Biochemist: The target is a methyltransferase domain-containing protein from Flavobacteriaceae: MDFSVRSRELELMDNPDMGFDTLSDAYADINRCNRLLGGESITINAVWNLVKLDIKKSYTILDMGCGDGTMLRKLSTFLSEKGVSHSMTGIDLRDDVLHIASQKSLDFSNIEFMKVDILKADSSLSCDILINTLTMHHFEEERIDAFLNKFVSLAKVGVVINDLQRSRLAYSLFQVFGFFFIKTDLAKYDGLVSISKGFRKHELIALSKKIPSVMHEIKWKWAFRYVWVMKFNRQTN

The starting minibinder is: MRRRRRSSLRKFLKDFKALFKKYFPGVELRIEESSEMEIDYNEKTNEVTLRAKDNQEEIRMFYMLLYLKYLRRR

Predicted structure:
Amino acid sequence: MDFSVRSRELELMDNPDMGFDTLSDAYADINRCNRLLGGESITINAVWNLVKLDIKKSYTILDMGCGDGTMLRKLSTFLSEKGVSHSMTGIDLRDDVLHIASQKSLDFSNIEFMKVDILKADSSLSCDILINTLTMHHFEEERIDAFLNKFVSLAKVGVVINDLQRSRLAYSLFQVFGFFFIKTDLAKYDGLVSISKGFRKHELIALSKKIPSVMHEIKWKWAFRYVWVMKFNRQTN
Amino acid sequence: MRRRRRSSLRKFLKDFKALFKKYFPGVELRIEESSEMEIDYNEKTNEVTLRAKDNQEEIRMFYMLLYLKYLRRR
């Protein structure tokens, strides 16, 4: 496999005709993998670093590509434990996924889900913090600039992007991890596809230079992730 | 105490390098001390660079994955 360029291969989960139980099982497996490899903590810590500067403020949070809502539920639990007032919106393109998200989030009255095309999102979806976890690697190379500009247009405090490093080493290690810890063949296959669609540091840096209006932090995190935080230079309340 | 942790870390990194070479023959591993962790692979030089603090917990997780690769072999 050629790791010098981002793969264009579709994930099996991109199939819109997948059965409900199959889709639900795959998300549960992927979420478990993400948790075990520290992926949830990466996003939570990045959001915390943005909100800890003013914990009295009530924060609106938008998750672009929310999947089954796991990241939002984990983040909401964390912020509640810290005493931070918040409300959340998860958006995705798939009704079947959003139905799962709503069912799993019945105990979270502060989280709502909407079917929205990210590129067609308008100012009604403006938020304080926009998060994007394991989603940007699905964007076509030619459209990434448009997605990033949309994120900047909607977020008032910051953007947190958490995604995979494209690395042959990461790919090899995930094969081992998958053999021992992943239950569904779908999650094993899609995990490897996702790594091949991931990013290299210089690619993220080049993208960030196209948006000079905000401060950028791009850091590598175990296990083979980049966390990209955009901080908005706002002095007015 | 502190001196014992440094001696133990050097032994661990030696064992780690040996295990890495066994399962990625021909791939050069460079280990660099850094306040921020990063693992990068340069396919042009066939080199992995691991940047981390002394006693970084994530290096032990990396070692565990290499060890599990060993166990997978018949």
């Amino acid at each position: 496999m050629d790791f010098s360029v981002r793969s264009r291969e579709l994930e099996l989960m991109d199939n819109p005709d997948m059965g409900f139980d199959t889709l639900s099982d795959a998300y549960a497996d992927i979420n478990r993998c993400n948790r075990l490899l520290g992926g949830e903590s990466i996003t939570i810590n990045a959001v915390w670093n943005l909100v800890k500067l003013d914990i009295k403020k009530s924060y609106t949070i938008l998750d672009m590509g929310c999947g089954d809502g796991t990241m939002l539920r984990k983040l909401s639990t964390f912020l509640s434990e810290k005493g931070v007032s918040h409300s959340m919106t998860g958006i995705d393109l798939r009704d079947d996924v959003l139905h799962i998200a709503s069912q799993k989030s019945l105990d979270f009255s502060n989280i709502e889900f909407m079917k929205v095309d990210i590129l067609k999102a308008d100012s009604s979806l403006s938020c304080d913090i926009l998060i994007n976890t394991l989603t940007m690697h699905h964007f076509e190379e030619e459209r990434i600039d448009a997605f990033l500009n949309k994120f900047v247009s909607l977020a008032k405090v910051g953007v947190v992007i958490n995604d995979l490093q494209r690395s042959r080493l990461a790919y090899s290690l995930f094969q081992v991890f998958g053999f021992f810890f992943i239950k569904t063949d779908l999650a094993k296959y899609d995990g490897l596809v996702s790594i091949s669609k991931g990013f290299r540091k210089h690619e993220l840096i080049a993208l960030s230079k196209k948006i000079p209006s905000v401060m950028h932090e791009i850091k590598w995190k175990w296990a083979f992730r980049y966390v990209w935080v955009m901080k908005f230079n706002r002095q007015t309340n | 105490m502190r001196r014992r942790r440094r001696s133990s870390l050097r032994k661990f990194l030696k064992d780690f390098k040996a295990l890495f070479k066994k399962y990625f023959p021909g791939v050069e591993l460079r280990i660099e001390e850094s306040s921020e962790m990063e693992i990068d692979y340069n396919e042009k030089t066939n080199e992995v660079t691991l940047r981390a603090k002394d006693n970084q917990e994530e290096i032990r997780m990396f070692y565990m994955l290499l060890y599990l690769k060993y166990l997978r072999r018949r």

All structures and outcomes here are computed predictions, not experimental measurements.

Binder Y41, on strand 2, rests against target R168, and R72, on helix 2, against target F179 and F180. Does Y41->E/R72->K make the association less stable?

Structural biologist: No, the predicted association becomes more stable, making this the current lead. E41 hydrogen-bonds to target S167 and the R168 backbone and touches L169, while K72 keeps target F179. The new hydrogen bonds may explain the gain, though neither replacement is isolated.

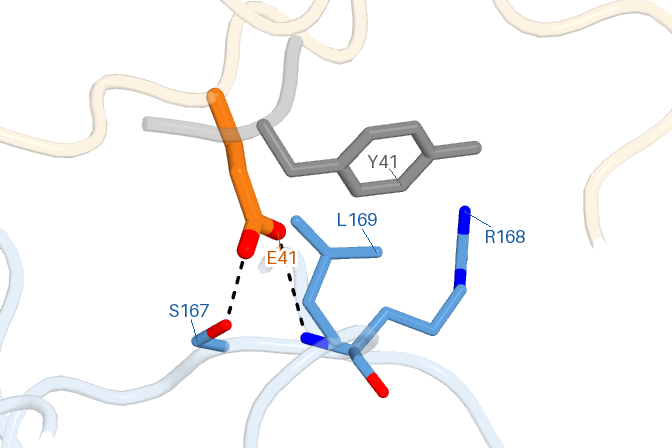
Y41->E, with the old side chain gray, the new one orange, and target S167, R168 and L169 blue. Only one of the repeated predictions is pictured each time, with dashes for its possible hydrogen bonds; the text goes by what most predictions agree on, which may be fewer bonds.

Biochemist: Binder E41 holds those bonds, while E58 and L68 on helix 2 touch target W222 and F180, respectively. Is the E41->I/E58->I/L68->V variant expected to bind less well than the current lead?

Structural biologist: Yes, it is predicted to bind much less well, with no reliable placement of the binder. Isoleucine's side chain cannot hydrogen-bond, which may contribute.

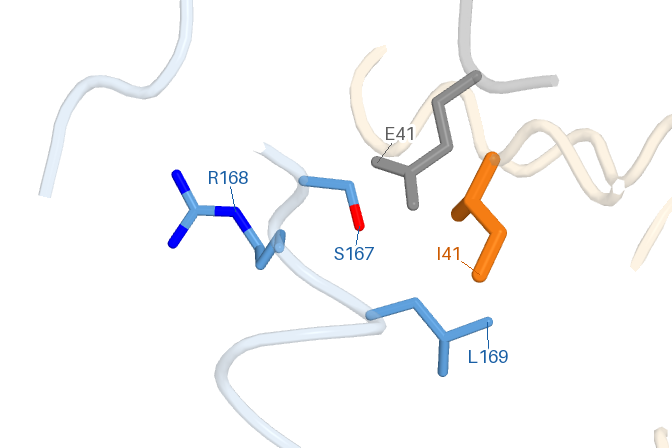
E41->I near target S167, R168 and L169.

Biochemist: Binder I39, on strand 2, meets target Q165, W220 and F224; F62, on helix 2, meets target L173 and W222; K72 meets target F179. Would I39->V/F62->H/K72->I make the binder better?

Structural biologist: Probably not; it looks far worse. V39 preserves its contacts, but H62 and I72 disengage and the binder shifts. Histidine may be too polar for that hydrophobic patch.

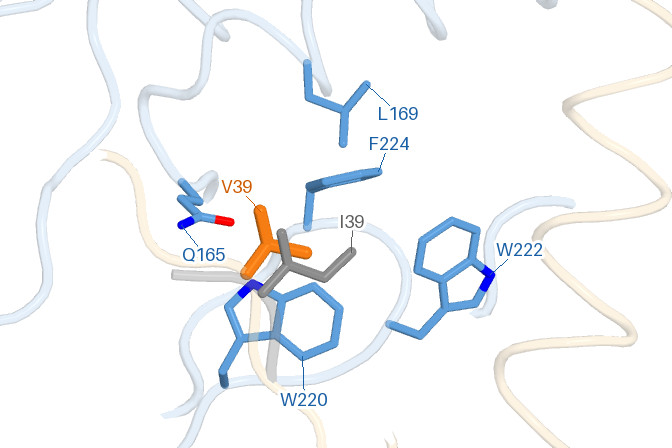
I39->V near target Q165, W220 and F224.

Biochemist: On helix 2, binder L65 lies against target L173 and F177, and L68 against target F180. Does L65->R/L68->H help or hurt?

Structural biologist: It hurts predicted binding badly. The binder moves, R65 meets target W222 instead, and H68 has no lasting contact. This oily surface probably suits leucines better than polar side chains.

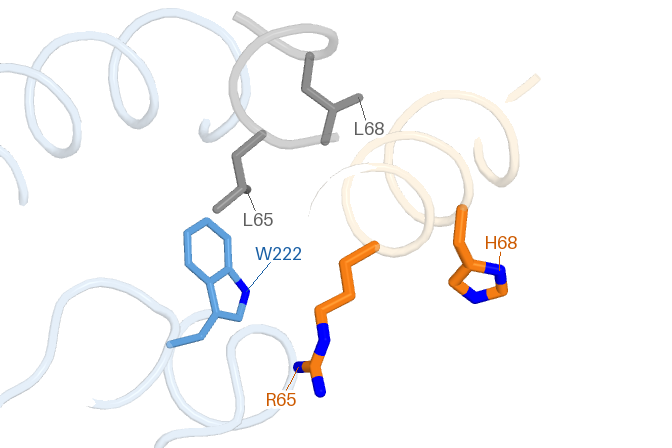
L65->R/L68->H near target W222, with the old binder overlaid on the new pose.

Biochemist: Binder E38, on strand 2, forms a salt bridge with target K201 and touches W220; L50, on strand 3, has no regular target partner. What happens to predicted affinity with E38->V/L50->V?

Structural biologist: Predicted affinity rises, and this becomes the current lead. V38 loses the bridge and only grazes target W220, V50 stays unengaged, and E41 gains a hydrogen bond to target Q165 as I39 loses its own. The contacts don't clearly explain the gain; valine's preference for strands might.

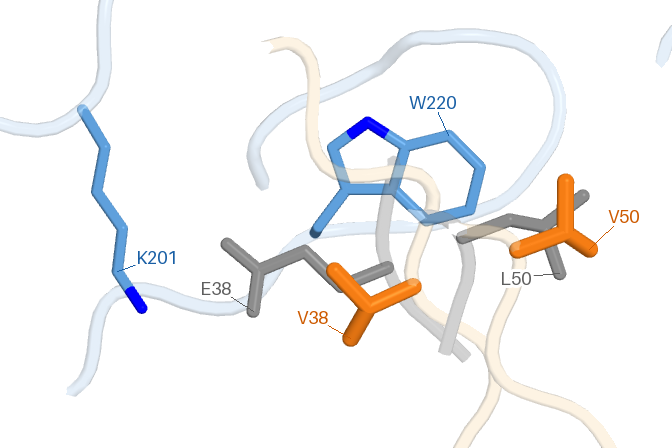
E38->V/L50->V with target K201 and W220.

Biochemist: On the binder's helix 2, M61 touches target L37 and W222, F62 nestles among target L169, L173 and W222, and L66 brushes target L173. Does M61->V/F62->M/L66->T destabilize the association?

Structural biologist: Yes, the modelled association is far less stable, with no trustworthy pose. Shrinking these side chains may leave gaps, and valine and threonine suit helices poorly.

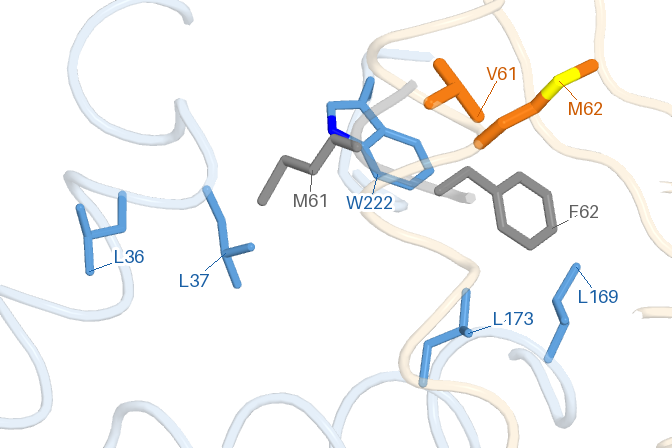
M61->V/F62->M overlaid on the earlier pose, near target L37, L169, L173 and W222.

Biochemist: Binder F62 occupies that same patch, and L68 touches target F180 and F181. Is F62->Y/L68->A expected to bind less well?

Structural biologist: Yes, it is predicted to bind far less well. Y62 keeps the patch, hydrogen-bonds to the target's L169 backbone and reaches F224, but A68 loses contact and the binder shifts. Either the added hydroxyl or the missing leucine could be responsible.

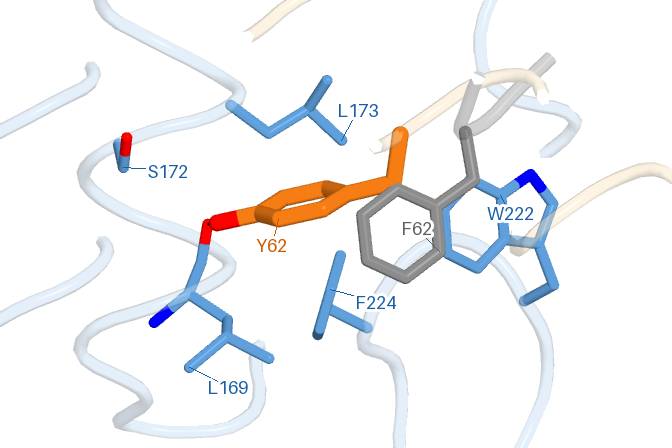
F62->Y near target L169, L173, W222 and F224.

Biochemist: With binder F62 in that patch and K72 against target F179 and F180, would F62->R/K72->R be an improvement?

Structural biologist: Probably not; it looks much worse, and no dependable pose emerges. The starting binder accommodates R72, so I suspect the charge placed among hydrophobic residues at 62.

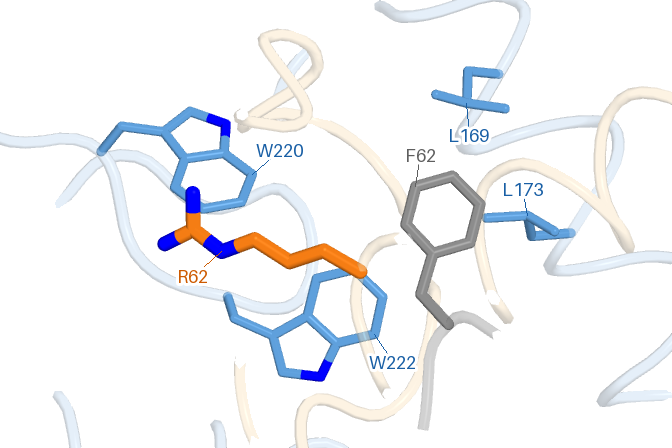
F62->R overlaid on the earlier pose, near target L169, L173, W220 and W222.

Biochemist: Binder I39 sits against target W220, W222 and F224, while E41 hydrogen-bonds to target Q165 and S167. Does I39->L/E41->Q help or hurt?

Structural biologist: It hurts greatly in the prediction, leaving the binder's position uncertain. Both replacements are conservative, suggesting that isoleucine's shape, glutamate's charge or both matter.

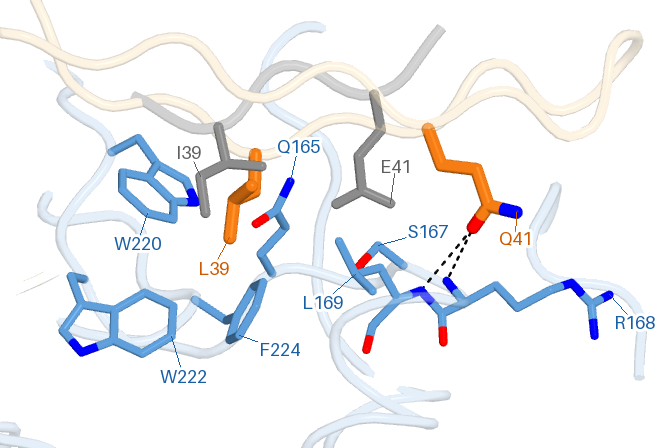
I39->L/E41->Q near target Q165, S167, W220, W222 and F224.

Biochemist: Binder E43, in a loop, forms salt bridges with target R168 and R200; E41 and F62 sit as before. What does E41->R/E43->M/F62->Q do to predicted affinity?

Structural biologist: Computed affinity falls sharply, without a credible pose. Removing acids near target arginines and replacing a hydrophobic ring with an amide could both be costly.

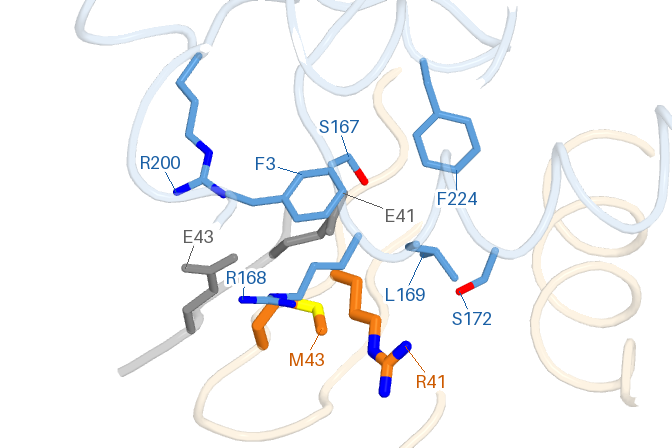
E41->R/E43->M overlaid on the earlier pose, near target S167, R168 and R200.

Biochemist: Binder loop residue M37 touches target W220 and W222, E41 bonds to target Q165 and S167, and F62 fills its patch. Does M37->D/E41->F/F62->L make the complex less stable?

Structural biologist: Yes, it is predicted to be much less stable, with no settled arrangement. Plausibly, aspartate suits the tryptophans poorly, phenylalanine forfeits the hydrogen bonds, and leucine underfills the patch.

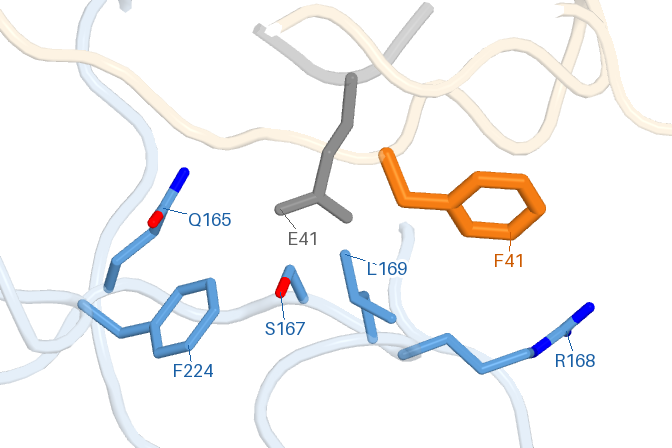
E41->F near target Q165, S167, R168 and L169.

Biochemist: Binder loop residue T45 has no consistent target contact, and M61 touches target L37 and W222. Is the T45->K/M61->Q variant expected to bind less well?

Structural biologist: No, comparable binding is predicted, so the current lead stays. K45 remains unengaged, while Q61 leaves target L37 but hydrogen-bonds to W222, perhaps an even trade.

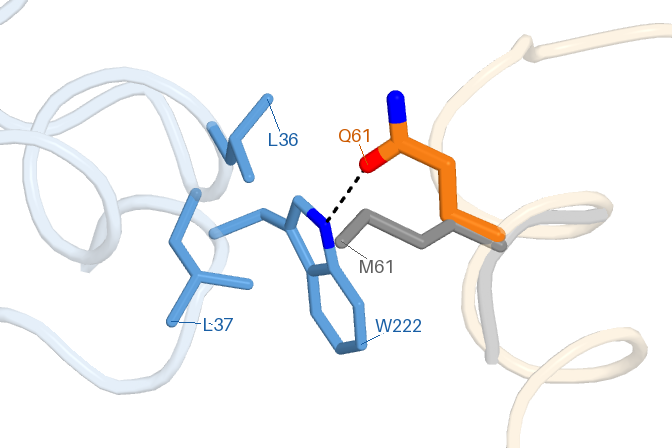
M61->Q near target L36, L37 and W222.

Biochemist: Binder M37 meets target W220 and W222, E43 pairs with target R168 and R200, and K72 meets target F179 and F180. Would M37->K/E43->V/K72->R make the binder better?

Structural biologist: Probably not; it looks far worse and cannot be placed reliably. Lost salt bridges and added positive charge near the target's basic residues are plausible causes.

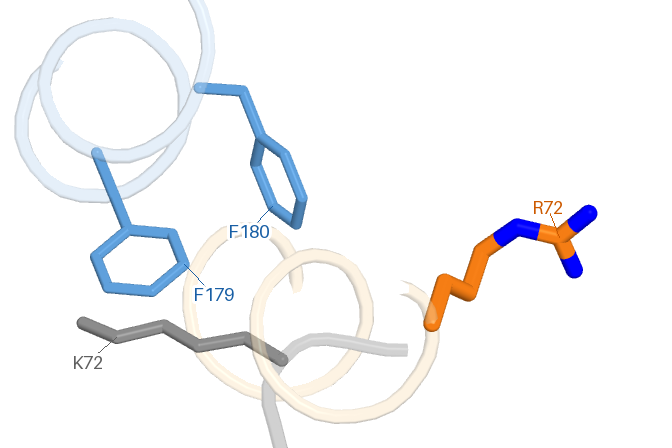
K72->R overlaid on the earlier pose, near target F179 and F180.

Biochemist: Binder L9, on helix 1, makes no lasting target contact; M61 touches target L37 and W222; K69, on helix 2, touches target V176. Does L9->Q/M61->Q/K69->G help or hurt?

Structural biologist: It helps predicted binding and becomes the current lead. Q61 hydrogen-bonds to target W222, G69 just skims target V176, and Q9 stays unengaged. Since M61->Q brings no gain alongside T45->K, the other replacements may matter, though their contacts don't show how.

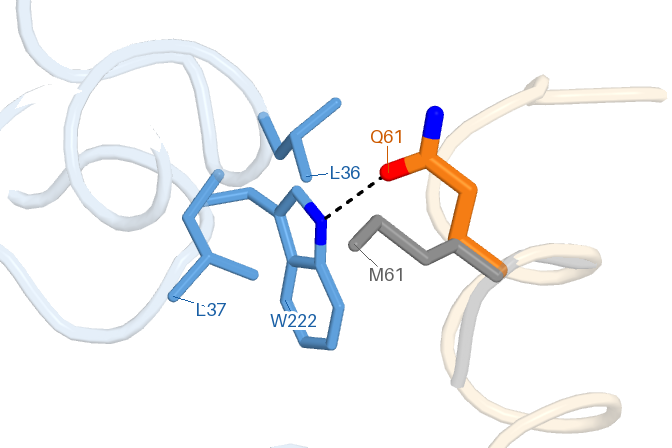
M61->Q with target L36, L37 and W222.

Biochemist: Binder E41 now bonds to target S167 and touches L169, and E58 leans on target W222. What happens to computed affinity with E41->R/E58->K?

Structural biologist: Predicted affinity falls steeply, and no convincing pose remains. Both replacements reverse a charge, and R41 may be repelled by target R168.

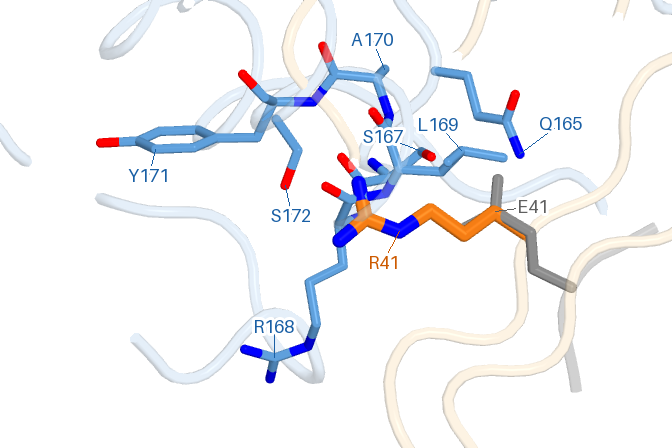
E41->R overlaid on the earlier pose, near target S167, R168 and L169.

Biochemist: Neither binder V27, in a loop, nor L71, on helix 2, consistently reaches the target. Does V27->I/L71->I destabilize the association?

Structural biologist: No, modelled stability is about the same, and the current lead stays. I27 merely brushes target L169 and I71 remains unengaged, so both seem peripheral.

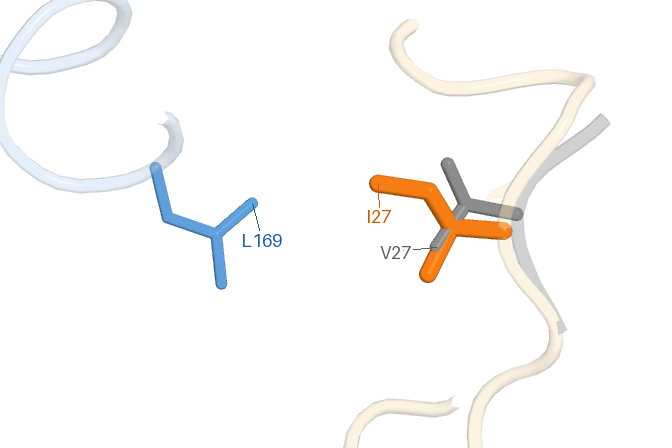
V27->I near target L169.

Biochemist: Binder F62 still contacts target L169, L173 and W222, and K72 contacts target F179 and F180. Is F62->Y/K72->V expected to bind less well?

Structural biologist: Yes, predicted binding is weaker. Y62 again bonds to the target's L169 backbone and reaches F224, but V72 loses target F180, and Q61 loses its hydrogen bond to target W222. The hydroxyl may disturb its neighbours, or valine may be too short.

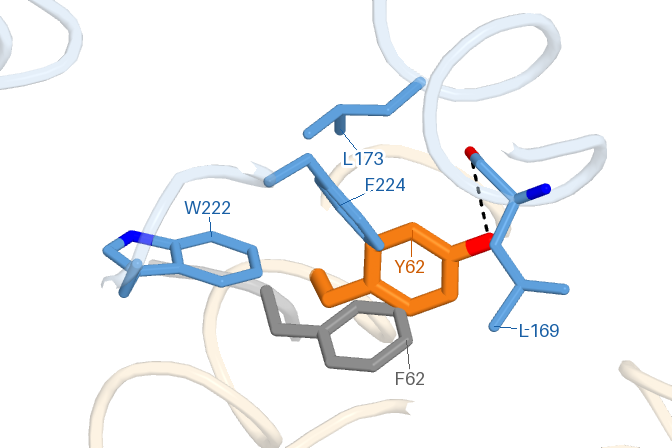
F62->Y with target L169, L173, W222 and F224.

Biochemist: With binder F62 in that patch and L68 against target F180 and F181, would F62->W/L68->M improve the binder?

Structural biologist: Probably not; it looks unchanged and is not carried forward. W62 keeps the patch and adds target F224, while M68 retains only target F180. Large, mostly nonpolar side chains seem acceptable in this combination.

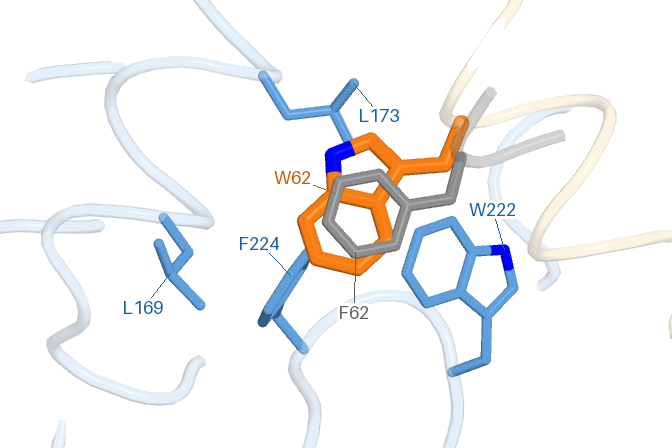
F62->W near target L169, L173, W222 and F224.

Biochemist: Which design is best overall?

Structural biologist: The one carrying L9->Q/E38->V/Y41->E/L50->V/M61->Q/K69->G/R72->K. It is predicted to bind far better than the start, with a confidently modelled interface. Its sequence is: MRRRRRSSQRKFLKDFKALFKKYFPGVELRIEESSEMVIDENEKTNEVTVRAKDNQEEIRQFYMLLYLGYLKRR

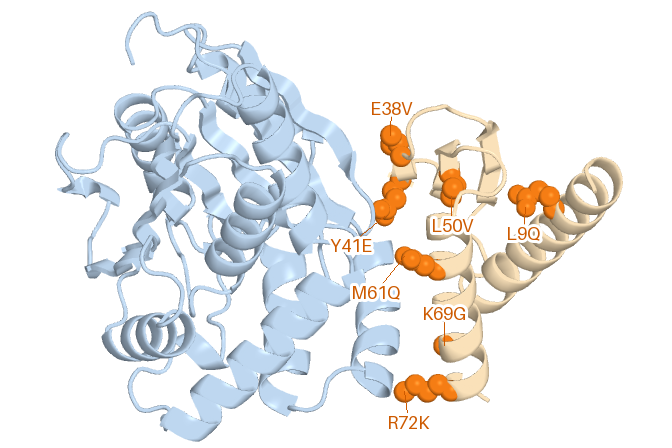
The final complex, with the target pale blue, the binder pale orange, and side chains that differ from the start as orange spheres.

Biochemist: What does this target want from a binder?

Structural biologist: The predictions favor a hydrophobic centre: binder M37 and I39 against target W220 and W222, phenylalanine or tryptophan at 62 against target L169, L173 and W222, L65 against target L173 and F177, and leucine or perhaps methionine at 68 against target F180.

Around it, they favor binder E41 hydrogen-bonding to target S167, E43 pairing with target R168 and R200, glutamine or methionine at 61 beside target W222, and a long side chain such as lysine at 72 against target F179 and F180.

They disfavor losing the acids at binder 41 and 43, putting charge at 37, 62 or 65, shortening 68, and using tyrosine or smaller residues at 62. Because every design combines replacements, these preferences for individual positions remain inferences.